# Nanobody design against a Nocardioides DUF2695 protein

The target was a DUF2695 domain-containing protein from Nocardioides: MVEPSESECLLCFLRRAVAGDGCAHTWEHVLRFREARVPRAVGLEQRLLGVGARCDCTVLERGFWPARALWQRDLDTDELTEPTPWPGCAGVGATSARPCAHWVRRTRWDVPSGW

The starting nanobody, numbered sequentially along its chain: QVQLVESGGGVVQTGDSLMLSCTVSGHTQIIVEMGWFRQTPRKQREFVAAISDIGGDTIYGNSVKGRFTVSRDNAKNMVYLRMNSLKPEDTAVYFCAVAELKISKGGTSKVKFYWGQGTQVTVSS

Modelled complex:
Amino acid sequence: MVEPSESECLLCFLRRAVAGDGCAHTWEHVLRFREARVPRAVGLEQRLLGVGARCDCTVLERGFWPARALWQRDLDTDELTEPTPWPGCAGVGATSARPCAHWVRRTRWDVPSGW
Amino acid sequence: QVQLVESGGGVVQTGDSLMLSCTVSGHTQIIVEMGWFRQTPRKQREFVAAISDIGGDTIYGNSVKGRFTVSRDNAKNMVYLRMNSLKPEDTAVYFCAVAELKISKGGTSKVKFYWGQGTQVTVSS
């Protein structure tokens, strides 16, 4: 069972947790993070619904992506790929439910610079 | 394999309107952004407009802002470009483009860009 670290942000935790333990299409990992790190963040699930998420994995699939500067271009396929290996969490405050600097909201892909 | 087919190009007069369409098919995962670019023989490919999957946010190139409108119909997997107040400077081959997010289970994600073959728009003075 994957547990959040003291300064690890929600998104970096979810990345590890979904990779290790999978997604049951519930808030299981989000709730584990809240209980361990930010028990007073009672609006967390509601806030995640607002970014289009419905479960642990859809936070990553629909809500956020790695900051564009972290993506790597494969010159043979002309694809952008998430960094491998993942650079880890940039860190957040002990009571923060915010993403670290390695994540941005999915509102628009950066078309002028990404294409 | 994702396929894009543009239509609606043609020859029009200065001041006319024209609507381009792009049908997106063959994708297996999420299309996160759809857009339009244009190319003339003398210049690099120029960004025209884009619309995001989430929220429907739009962005426009400075030369077309206020004149062109990008929109989409997710039920039909289509993206549109309505071009108003056309000028001879808008003469170009217009390309539809999409970004497909490929997500591995708990692993790395990829964004693959796909381009249509283009449709010619010619604006006569």

All structures and binding effects described here were computed, and none was measured.

## The CDR3 loop

The first step, L101->K with T108->E in the binder's CDR3, ranked worse than the start. Both swaps added charge, but neither design could be placed reliably on the target, so there were no contacts to explain the drop.

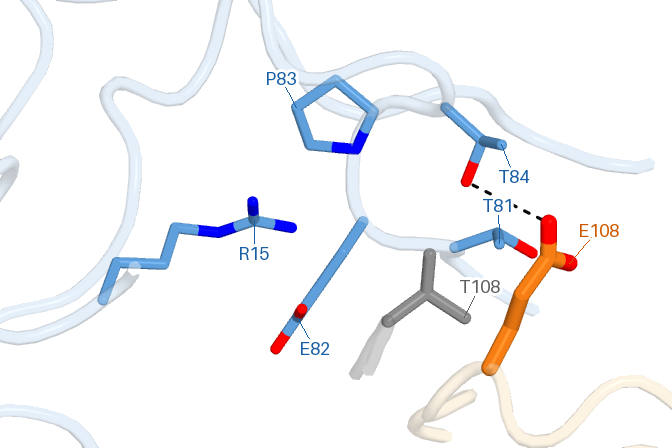
T108->E near target T81, E82 and T84, with the old side chain in gray, the new one in orange and target residues in blue. Throughout, dashed lines are the polar contacts of just the one model drawn; the text goes by what most predictions agree on, which may be fewer bonds.

I103->E with K112->L, also in CDR3, came out behind in the prediction. The pair made the loop more negative, and the binding position remained uncertain.

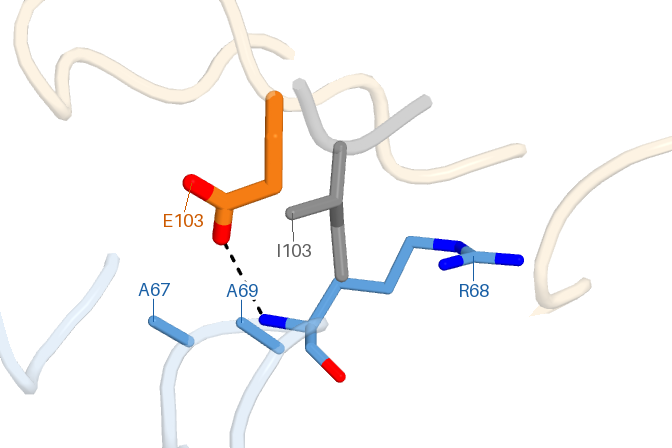
I103->E near target A67, R68 and A69, with the old binder laid onto the new pose.

Combining T108->D with F113->G was predicted to be damaging. This added an acid to CDR3 and removed an aromatic ring, again without a dependable model of the complex.

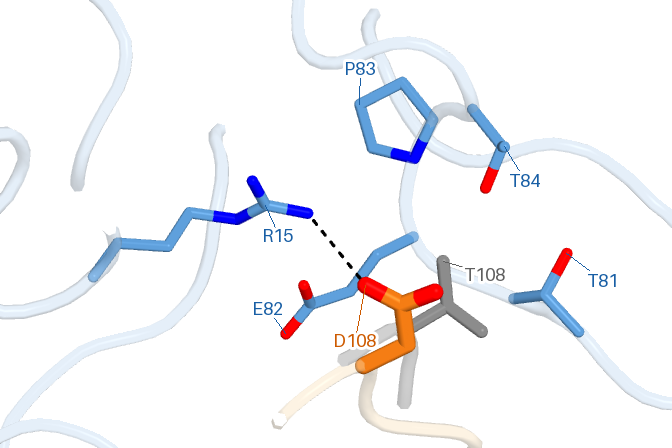
T108->D near target T81, E82 and T84.

With L101->I and F113->T, computed binding went down. Both new CDR3 side chains were branched close to the backbone, but no clear binding mode emerged to show whether that mattered. The starting sequence remained the working design.

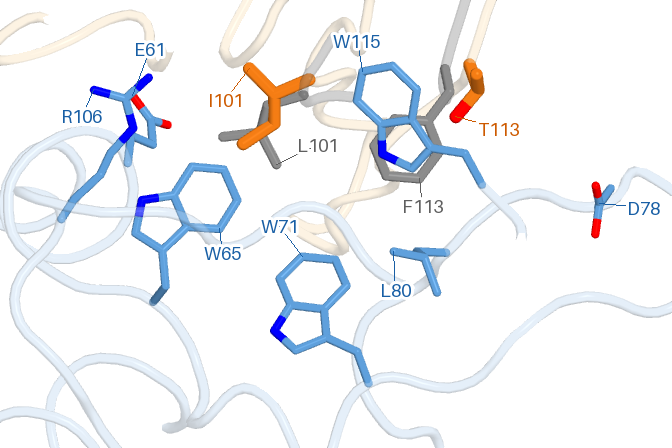
F113->T and L101->I with target W65, W71, L80 and W115.

Next came I103->R with S109->R, which ranked better and became the working design. The nanobody now had a defined position on the target. Its R103 formed a salt bridge with target E61. Its R109 lay against target W65, W71 and E82, hydrogen bonded to the L60 backbone, and held E82 through both a salt bridge and backbone hydrogen bonds.

Arginine suits a patch that mixes acids and aromatics, because its flat, charged tip can pair with a carboxylate while resting against a ring. R109 looked like the larger contributor, although the swaps were not tested separately.

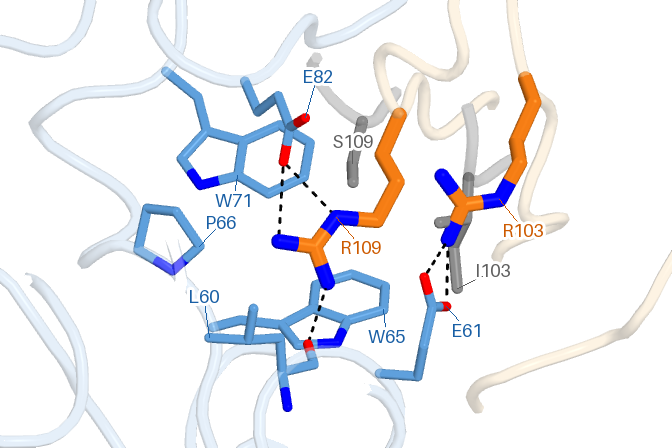
S109->R and I103->R with target L60, E61, W65, W71 and E82.

## CDR2, CDR3 and the target's R106 and T107

I54->T in CDR2, together with V111->T in CDR3, ranked far worse. Binder I54 had rested against target R62 and R106. V111 had sat against target W71 and W109 while pairing its backbone with L80. After the swaps, the complex could no longer be modelled with confidence. Threonine is nearly the same shape as valine, so a hydroxyl among the tryptophans was a plausible cause, but the smaller, more polar residue at 54 could also have been responsible.

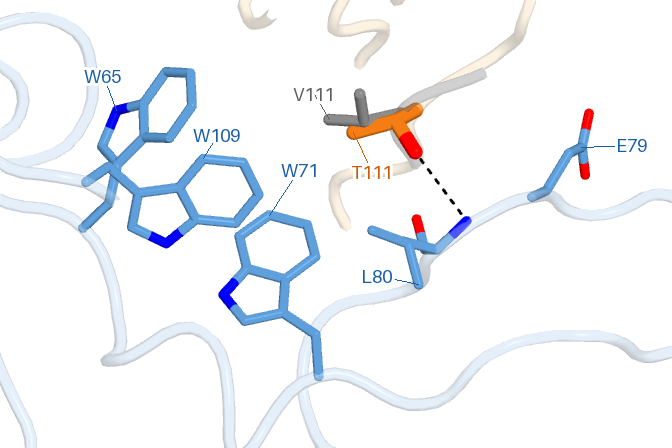
V111->T with target W65, W71, L80 and W109.

D57->Y in CDR2 plus L101->M in CDR3 was predicted to be advantageous, and both were carried forward. Binder D57 had touched target T107 and hydrogen bonded to it, whereas tyrosine kept only the packing. M101 lay against target W65, as leucine had. A broad ring or a more flexible chain may have fitted better, but the contacts did not show why the pair helped.

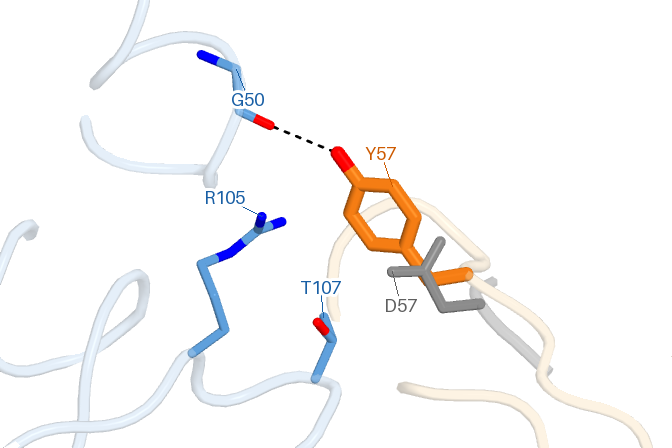
D57->Y near target R105 and T107.

## Around the target's tryptophans

The step pairing E33->L in CDR1 with A97->S at the base of CDR3 came out ahead in the prediction and became the working design. Binder E33 had touched target W115 but sat close to target D110, putting like charges together. Leucine made contact with both, presumably relieving the repulsion while giving the tryptophan a nonpolar neighbor. At 97, serine replaced alanine's nonpolar contact with a hydrogen bond to target W115. Binder V32 also gained contact with target W65. Either swap, or both, could have supplied the gain.

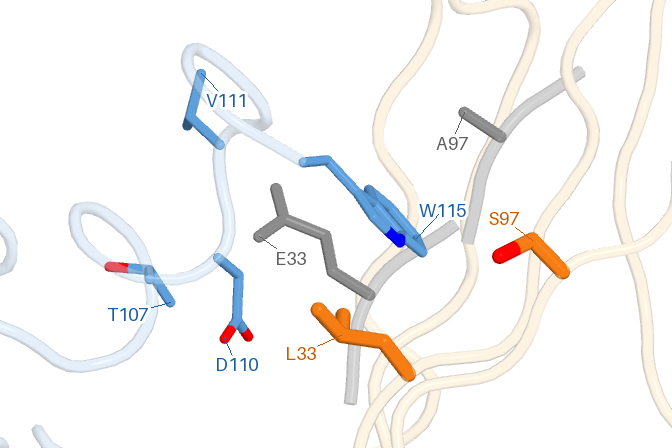
E33->L and A97->S with target D110 and W115.

Computed binding fell sharply with K102->R and V111->Y in CDR3. Arginine preserved the salt bridge from binder position 102 to target E79. At 111, valine had been nestled against target W65, W71 and W109, and tyrosine lost W71 while keeping the other rings and the backbone bond to L80. That pointed toward 111, where the site probably suited a compact nonpolar side chain better than a large ring with a hydroxyl.

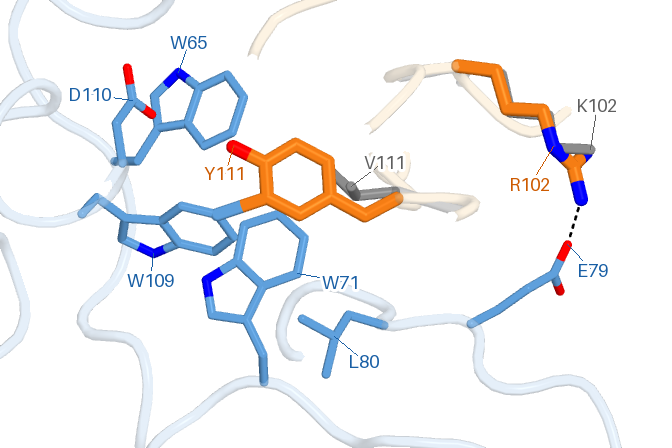
V111->Y and K102->R with target W65, W71, E79 and W109.

## CDR2 and the middle of CDR3

Y57->E in CDR2 with G107->V in CDR3 was expected to reduce affinity. Yet the glutamate kept the contact with target T107, hydrogen bonded to it and added a salt bridge to target R105. Binder position 107 only grazed target E82 as either glycine or valine, while neighboring T108 lost its contact with E82. Valine may have restricted a turn that needed glycine, or the new polar bonds may not have repaid the cost of shedding water. An extra salt bridge was no guarantee of a better design.

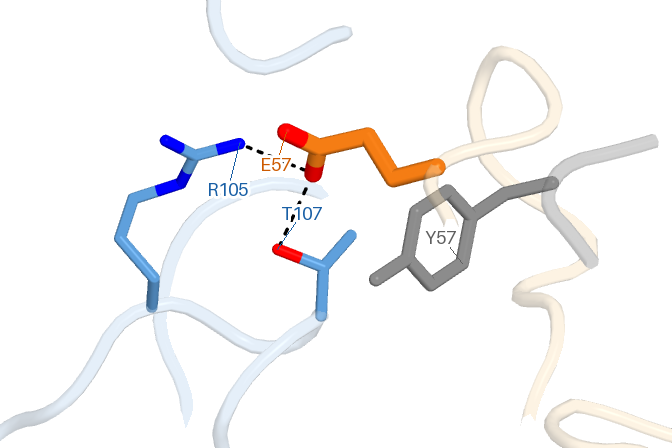
Y57->E with target R105 and T107.

I54->D in CDR2 with R109->Q in CDR3 brought a large drop in computed binding. Aspartate might seem a natural partner for target R62 and R106, but it made no lasting contact where isoleucine had lain against both. Those arginines apparently served as a packing surface. Glutamine at 109 still touched target E82 and paired with its backbone, but lost the salt bridge, the bond to L60 and the contacts with W65 and W71. Both positions gave up interactions, so the loss could not be assigned to one.

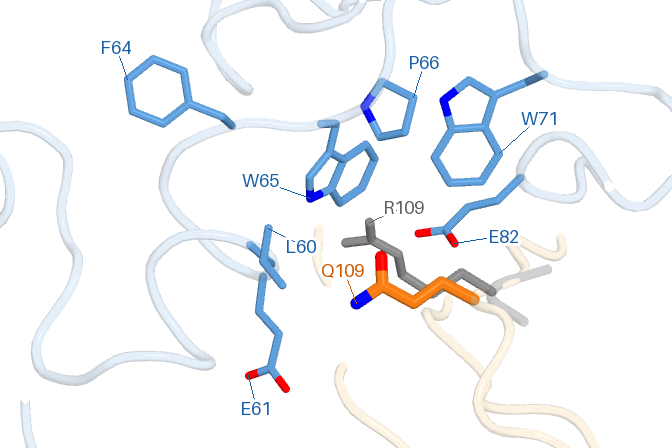
R109->Q with target L60, W65, W71 and E82.

## The target's L80 strand and the binder's CDR2

The CDR3 swaps K110->L and F113->M ranked worse. Binder position 110 shifted its contact from target T81 to E79, placing a nonpolar group beside an acid. F113 had spanned target L80 and W115, but methionine reached only W115. A rigid ring probably filled that gap better than a flexible chain.

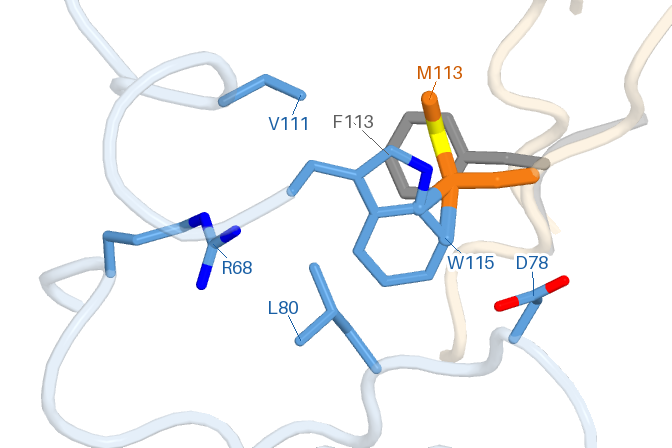
F113->M with target L80 and W115.

K110->P with V111->R, again in CDR3, came out far behind in the prediction. No reliable bound arrangement remained, where K110 had touched target T81 and V111 had joined the tryptophan cluster and the L80 backbone. Proline could have distorted this stretch of binder backbone, and arginine would have pushed a long, charged chain into a site that had held a small nonpolar one.

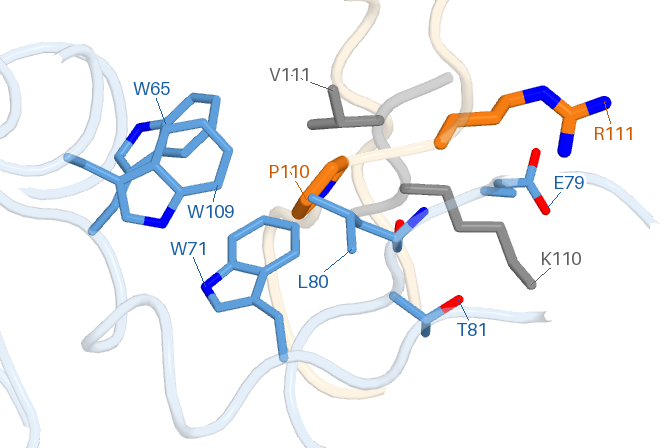
V111->R and K110->P with target W65, W71, L80, T81 and W109, with the variant laid onto the earlier design's pose.

S52->Y in CDR2 with T108->V in CDR3 was predicted to be tolerated, ranking about level with the working design, which was kept. Tyrosine retained serine's hydrogen bond to target D110, and also leaned on target T107 and bonded to its backbone. Valine, lacking threonine's hydroxyl, lost the hydrogen bond to target T84 and only brushed T81, E82 and T84. Binder V32 also lost target W65. The gains and losses may have cancelled.

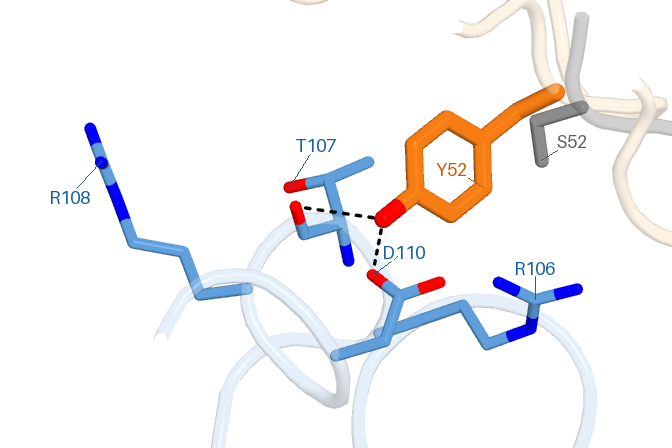
S52->Y with target R106, T107 and D110.

Computed binding went down with D53->N in CDR2 and F113->I in CDR3. Neutralizing binder D53 reduced its salt bridge with target R106 to a hydrogen bond. I113 still touched target W115 and gained a backbone bond to D78, but lost L80, and binder V32 came away from target W65. Both the missing charge and the missing ring were plausible costs.

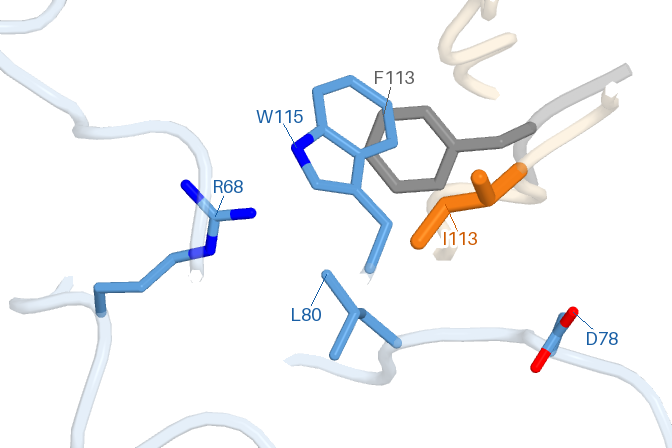
F113->I with target D78, L80 and W115.

Reverting S97->A while adding F113->D was expected to reduce affinity. Alanine returned binder position 97 to a nonpolar contact with target W115. D113 touched that tryptophan and hydrogen bonded to it, but lost target L80, while framework F47 lost target P112. As with methionine and isoleucine, the replacement at 113 failed to span L80 and W115, though each of these came with a second swap.

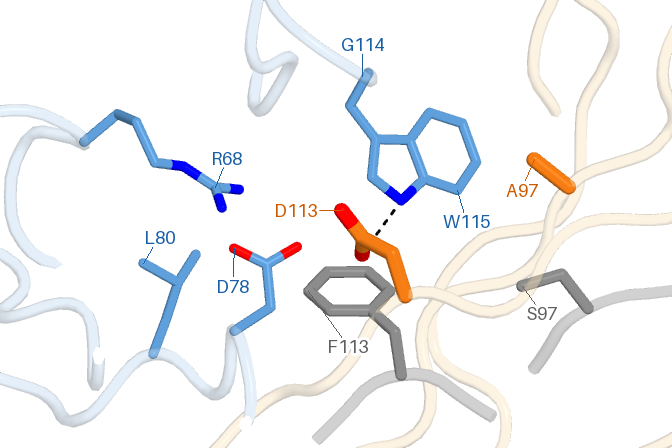
F113->D and S97->A with target L80 and W115.

## What the target wants from a binder

The best design overall carried E33->L, D57->Y, A97->S, L101->M, I103->R and S109->R. It ranked far better than the start, with moderate confidence in its predicted interface.

Its sequence was: QVQLVESGGGVVQTGDSLMLSCTVSGHTQIIVLMGWFRQTPRKQREFVAAISDIGGYTIYGNSVKGRFTVSRDNAKNMVYLRMNSLKPEDTAVYFCSVAEMKRSKGGTRKVKFYWGQGTQVTVSS

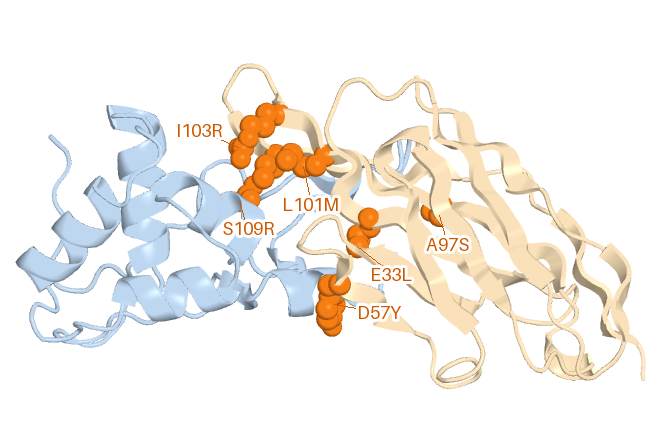
The final complex, with the target in pale blue, the binder in pale orange and side chains that differ from the start as orange spheres.

The predictions favored a CDR3 that paired its backbone with target L80 and E82. Within that loop, they favored arginine at 109 to reach both E82 and the W65/W71 rings, a compact valine at 111 among the tryptophans, and phenylalanine at 113 across L80 and W115. Binder K102 supplied a positive partner for target E79. The salt bridge from R103 to target E61 was not among the final contacts, so its role was less certain.

Target W115 was surrounded by binder L33, F37, F47, A50, F113 and the binder's own W115, with S97 providing a hydrogen bond. In CDR2, the favored arrangement had nonpolar I54 against target R62 and R106, acidic D53 paired with R106, Y57 against T107, and a hydroxyl at 52 for D110.

The predictions argued against an acid facing target D110, polar or bulky residues at binder 111, polar residues at 54, and losing the arginine at 109 or the ring at 113. Since every step combined two swaps, these preferences remained inferences from the modelled contacts.